# Designing a minibinder against a Rhodanobacteraceae DUF2384 protein

The site on this DUF2384 domain-containing protein posed a mixed chemical problem: its helices presented proline, leucine and tryptophan alongside polar and acidic groups, which are costly to bury without partners.

Target sequence: MNPIRYFRNVAVELVRLNSAREAAIVEAFTALEEHIPALASLAVQNIGERGRAAHWMSMHQRAFGGRSAYDLLADGDVDTVWDRLTGEDGAPVPRLSRAPSTDGPGG

Starting binder: NLFVKILRKKAEDLGADAVKIVIQYVKKKGPTEQMKKDQLKFLKKIRDLMKIVLAINEDDEGVDEKMKLLQKIMEKIVKILVDFIKKHA

Predicted starting complex, target first:
């Protein structure tokens, strides 16, 4: 068999697995919206859109000891996930929604 | 219990709406340092209230107490939201 045909099958299978992973990420966030809607709202508002918030929740993060936010929730630790999203003093926030830090008038 | 389930969901949705309202309000206003500090305090209060809501199970025990607690939580969410908006108007 031509070895290049083998790698066509590998590439097709990797695309299929990535699509399945993307669907699972969205389904997990849908469950978050169902069960802890304030946290889901915080994530969407601070990160900027639902798809990015869904990926953020599923990423393994150094701030969570190499685990995802869902791993912390499974341990009952809502506070660490919430505080990461709000940008506790000295912590960078994931964002598109962070308000500018300016000297300008508030209004 | 259907009454607890419905009111618990309303409290959860109110908390989610309060988070959205305050974050969008701060973005529109172009925040001062004090507004950013107050936003963090507001969001921590919402977190703590939502943790209480999460702990309320929906069985048929203690329904009146659960309903009263949920109503107090919703009133608290509205109060802290209104206080935030008034302070930074």
């Amino acid at each position: 068999m031509n070895p290049i045909r083998y790698f066509r099958n590998v590439a097709v299978e990797l695309v299929r697995l990535n699509s399945a992973r993307e669907a699972a990420i969205v389904e997990a966030f849908t469950a978050l919206e169902e069960h802890i809607p304030a946290l889901a709202s915080l994530a969407v508002q601070n990160i900027g859109e639902r798809g990015r918030a869904a990926h953020w929740m599923s990423m393994h993060q150094r701030a969570f000891g190499g685990r995802s936010a869902y791993d912390l929730l499974a341990d009952g630790d809502v506070d660490t996930v919430w505080d990461r999203l709000t940008g506790e003093d000295g912590a960078p926030v994931p964002r598109l929604s962070r308000a500018p830090s300016t000297d300008g008038p508030g209004g | 219990n259907l009454f607890v389930k419905i009111l618990r969901k309303k409290a959860e949705d109110l908390g989610a709406d309060a988070v959205k309202i305050v974050i969008q309000y701060v973005k529109k206003k172009g925040p001062t340092e004090q507004m950013k500090k107050d936003q963090l305090k507001f969001l921590k209060k919402i977190r703590d209230l939502m943790k209480i809501v999460l702990a309320i199970n929906e069985d048929d025990e203690g329904v009146d107490e659960k309903m009263k607690l949920l109503q107090k939580i919703m009133e608290k969410i509205v109060k802290i939201l209104v206080d935030f908006i008034k302070k930074h108007a």

All structures and binding outcomes here were computed predictions, with no measurements behind them.

In the 89-residue starting binder, helix 1 ran along target Pro37, Ser41 and Gln45, while helix 2 faced target Asp79, Trp82, Asp83 and Thr86. Each variant was built from and compared with the parent, the best design at that point.

1. Pro31Asn with Arg47Tyr was predicted to diminish binding sharply. Binder Arg47, on helix 2, had lain against target Trp82 and formed salt bridges with Asp79 and Asp83, whereas loop residue Pro31 had no lasting contact. The variant could not be placed reliably on the target, plausibly because neutral tyrosine could not replace those charge pairs.

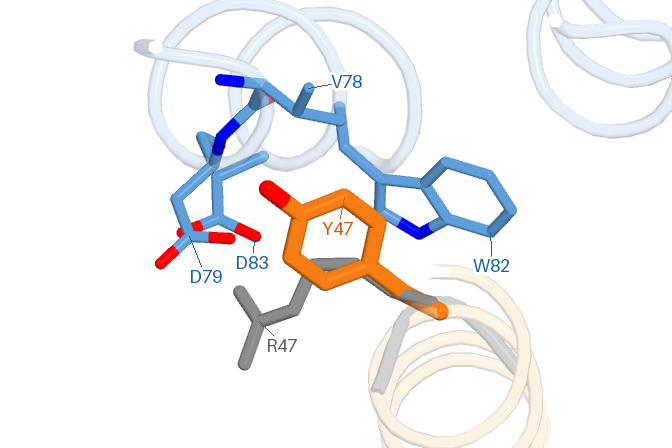
Arg47Tyr overlaid on the parent's pose, with the old side chain gray, the new one orange, and target Val78, Asp79, Trp82 and Asp83 blue. The close-ups each come from a single predicted structure, whose polar contacts are dashed; the text counts only contacts that most of the models share.

2. Thr32Gln with Arg47His also greatly diminished predicted binding. Binder Thr32 sat in a loop without a steady partner, so suspicion again fell on position 47. Histidine, shorter than arginine and mostly uncharged, probably served the target's aspartates poorly, though no dependable complex emerged to show it.

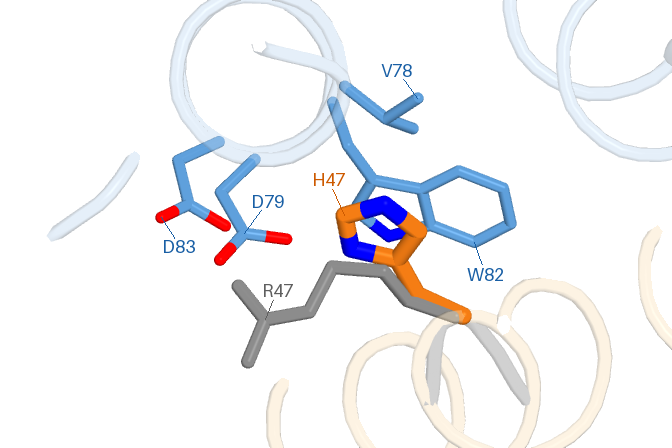
Arg47His overlaid on the parent's pose beside target Asp79, Trp82 and Asp83.

3. Val19Leu with Leu43Ile was predicted to diminish binding severely. From opposite helices, binder Val19 and Leu43 had converged on target Leu42 and Trp82. Both replacements stayed hydrophobic, yet the binder's placement became uncertain, suggesting that side-chain shape mattered at one or both positions.

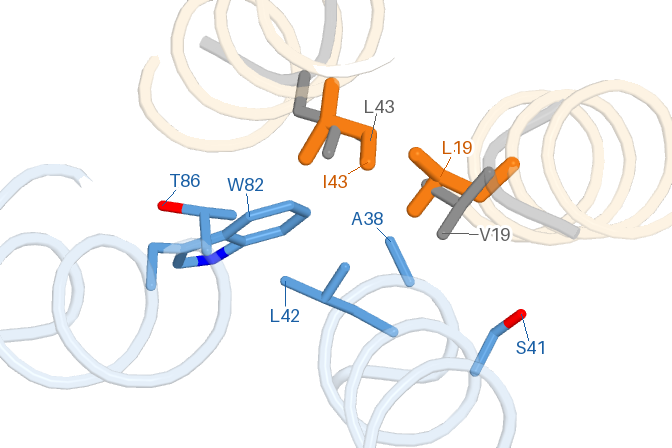
Val19Leu and Leu43Ile with target Ser41, Leu42, Trp82 and Thr86.

4. With Lys27Leu and Leu40Asp, predicted binding diminished steeply. Binder Lys27 on helix 1 had only grazed target Gln45, and Leu40 on helix 2 had rested on Thr86. No trustworthy arrangement was found. Removing a positive charge and adding a negative one may have been unfavorable against this acidic target.

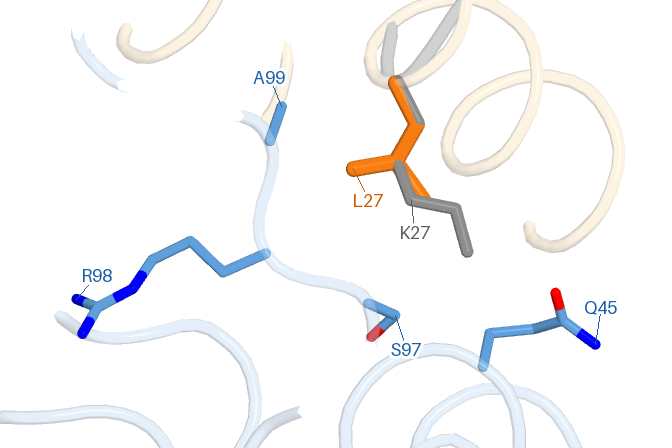
Lys27Leu overlaid on the parent's pose near target Gln45 and Arg98.

5. Lys10Gln with Gln39Leu was predicted to boost binding, and this variant became the parent. Neither position, on helices 1 and 2 respectively, touched the target steadily before or after. Elsewhere, binder Val19 lost contact with target Trp82, as did binder Leu54 with target Ile36. The contacts did not explain the gain.

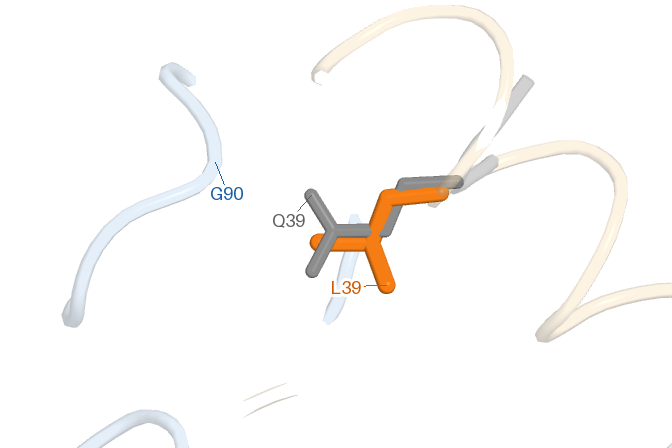
Gln39Leu with target Gly90.

6. Ala16Leu and Lys20Arg together diminished predicted binding. On helix 1, Leu16 lay against target Pro37 and Ser41 but lacked alanine's backbone hydrogen bond to Ser41. Arg20 only skimmed target Ser41 and Gln45, where lysine had packed against Gln45. The larger side chains may have displaced the helix, outweighing new contacts from binder Met50 and Leu54 to target Ile36.

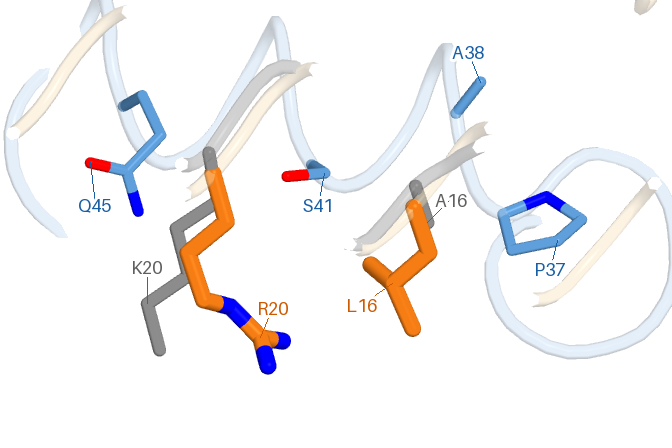
Ala16Leu and Lys20Arg with target Pro37, Ser41 and Gln45.

7. Leu40Lys alone was predicted to diminish binding greatly. The binder's leucine had covered target Thr86, and with lysine there the complex was no longer well defined. This parent may have depended on that nonpolar contact.

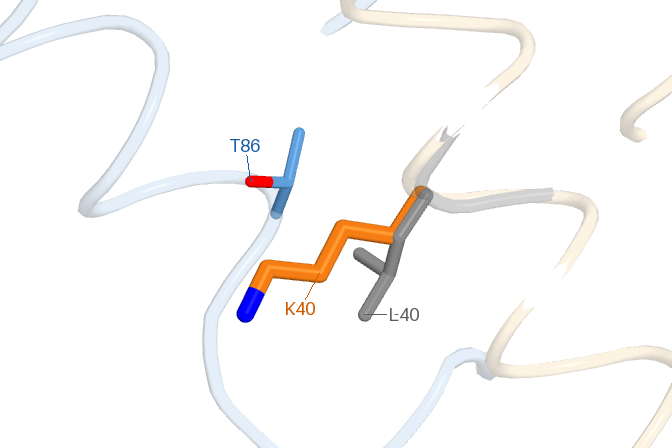
Leu40Lys overlaid on the parent's pose beside target Thr86.

8. For Ala16Asp with Met50Gln, the prediction was much diminished binding. Binder Ala16 had sat against target Pro37 and Ser41, and Met50 on helix 2 against Ala38. Putting polar groups into these close contacts probably carried a desolvation cost, but the modelled complex was too uncertain to confirm this.

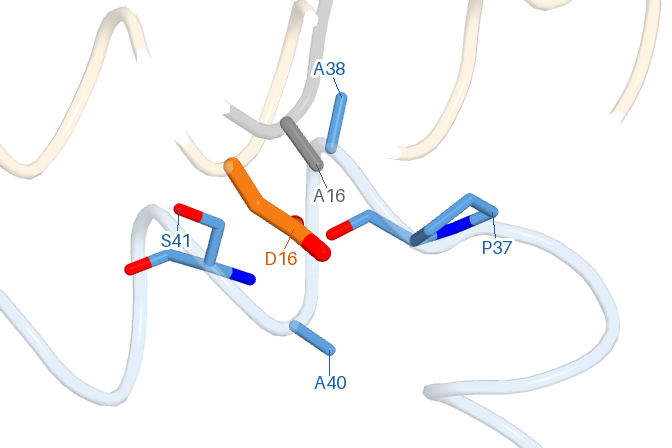
Ala16Asp overlaid on the parent's pose near target Pro37, Ala38 and Ser41.

9. Arg8Lys with Gly15Leu boosted predicted binding, and both helix 1 replacements were kept. Position 8 still had no steady partner, and Leu15, like glycine, merely brushed target Ala38. Binder Met50, however, gained packing against target Val78 and Trp82. Replacing flexible glycine may have steadied the helix, although neither replacement was tested alone.

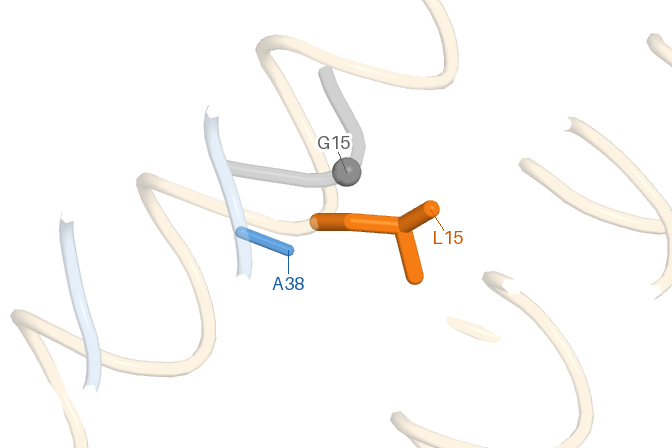
Gly15Leu with target Ala38.

10. Glu12Gln was predicted to boost binding and was carried forward. On helix 1, glutamine preserved the contact with target Pro37 and added a hydrogen bond to the backbone of His35. Binder Leu43 also gained packing against target Trp82. The likely advantage was that an amide can donate a hydrogen bond, which a carboxylate cannot, while bringing no negative charge to an acidic surface.

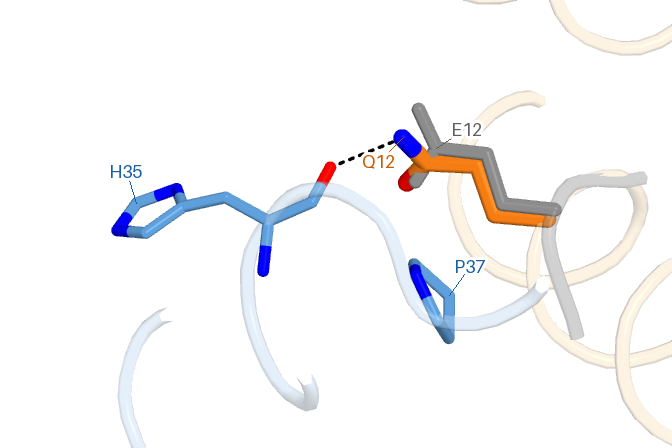
Glu12Gln with target His35 and Pro37.

11. Val19Met with Leu43Met diminished predicted binding by a wide margin. Binder Met19 reached target Ala38 and Trp82 in addition to Ser41 and Leu42, but Met43 gave up Thr86 and the backbone hydrogen bond to Trp82. Binder Ala16 and Lys27 lost hydrogen bonds to target Ser41 and the Gln45 backbone, and binder Met50 left target Ala38. The longer side chains seemed to gain contacts at the expense of the surrounding fit.

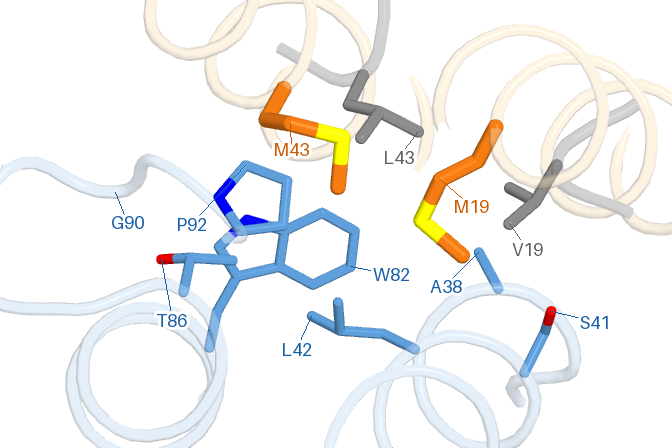
Val19Met and Leu43Met with target Ala38, Ser41, Leu42, Trp82 and Thr86.

12. Ala16Thr with Leu40Asn was predicted to diminish binding strongly, leaving no reliable complex. Branched threonine may have crowded target Pro37 and Ser41, where alanine had fitted, while asparagine offered less nonpolar surface than leucine to target Thr86. Their effects could not be separated.

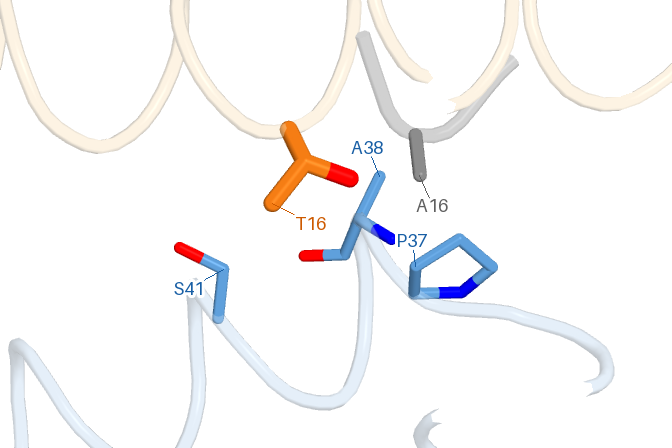
Ala16Thr with target Pro37, Ala38 and Ser41.

13. Leu15Met with Lys20Asn left predicted binding essentially unchanged, so the parent stayed. Binder position 15 still only grazed target Ala38. Asn20 exchanged lysine's packing for hydrogen bonds to target Ser41 and Gln45, and binder Lys27 gained one to Gln45. These gains were perhaps offset when binder Ala16 lost its bond to Ser41 and Met50 its contact with Ala38.

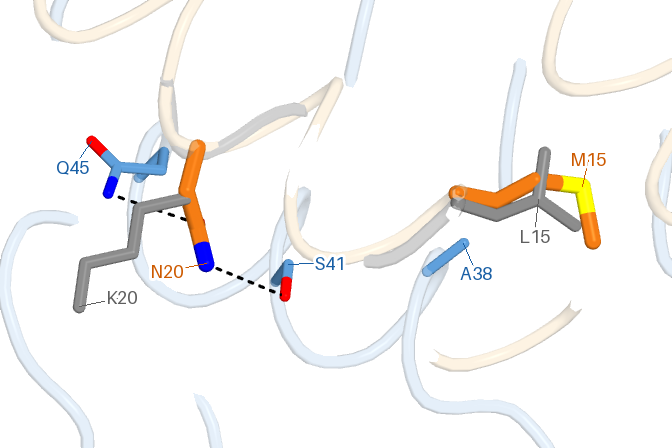
Lys20Asn and Leu15Met with target Ala38, Ser41 and Gln45.

14. After Lys9Arg and Lys44Tyr, predicted binding diminished drastically. Binder Lys9 on helix 1 had hydrogen-bonded to the backbone of target Glu34. Lys44 on helix 2, originally paired with target Glu88, had no steady contact in this parent. Arginine may have fitted poorly, or the lost charge at 44 may have mattered, but no credible model was available to decide.

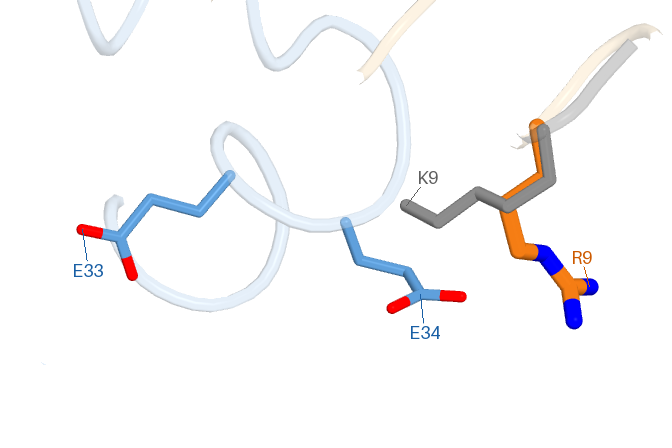
Lys9Arg overlaid on the parent's pose near target Glu33 and Glu34.

15. Asp13Asn with Leu40Lys was predicted to boost binding, and both were retained. Position 13 on helix 1 stayed in glancing contact with target Pro37, and Lys40 traded leucine's packing for a light touch on target Thr86 and Gly87. These contacts did not account for the gain. Since Leu40Lys alone had fared badly in variant 7, either removing the charge at 13 or the replacements adopted in between probably made it acceptable.

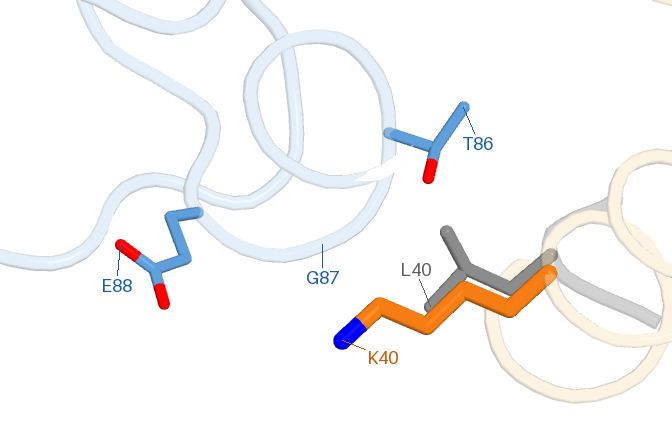
Leu40Lys with target Thr86, Gly87 and Glu88.

16. Ile23His with Lys51Asn was predicted to diminish binding heavily. Binder Ile23 on helix 1 had leaned on target Gln45, and Lys51 on helix 2 had formed a salt bridge with Asp79. The variant found no convincing orientation, possibly because it disturbed a support on each helix.

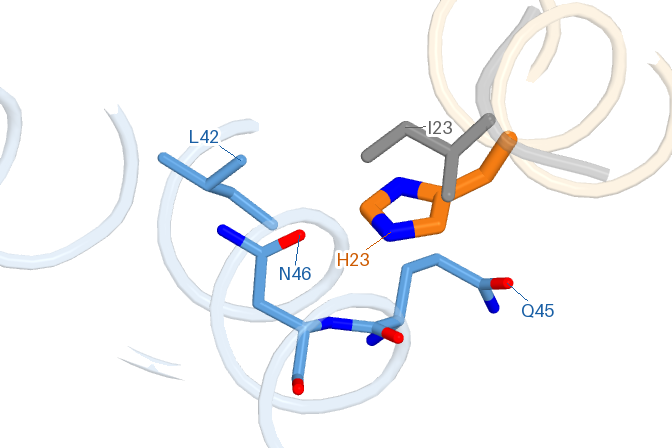
Ile23His overlaid on the parent's pose near target Leu42, Gln45 and Asn46.

The best design was variant 15, predicted to bind far better than the starting binder and with a confidently modelled interface. It carried Arg8Lys, Lys10Gln, Glu12Gln, Asp13Asn, Gly15Leu, Gln39Leu and Leu40Lys.

Final binder: NLFVKILKKQAQNLLADAVKIVIQYVKKKGPTEQMKKDLKKFLKKIRDLMKIVLAINEDDEGVDEKMKLLQKIMEKIVKILVDFIKKHA

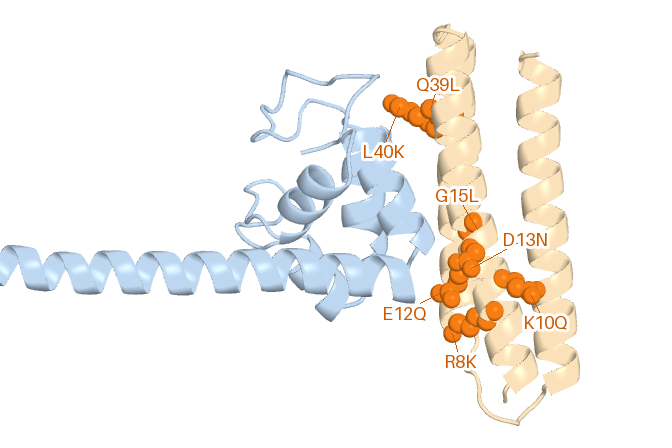
The final complex, with the target pale blue, the binder pale orange and side chains that differ from the start as orange spheres.

Overall, the predictions favored a closely fitted nonpolar center with polar anchors around it. Binder Val19 and Leu43 covered target Leu42, while binder Ile46 and Met50 covered target Trp82. Positive side chains at binder positions 47 and 51 met target Asp79, with Arg47 also reaching Asp83. Along helix 1, the favored residues were lysine at 9 for target Glu34, a neutral hydrogen-bond donor at 12 for the His35 backbone, and small alanine at 16 against Pro37 and Ser41. Binder Lys20, Ile23 and Lys27 gathered around target Gln45.

The predictions disfavored variants that enlarged position 16, reshaped 19 and 43, or removed the positive charge at 47 or 51, although all of that evidence came from paired replacements. Position 40 depended on context, with lysine accepted only alongside other changes.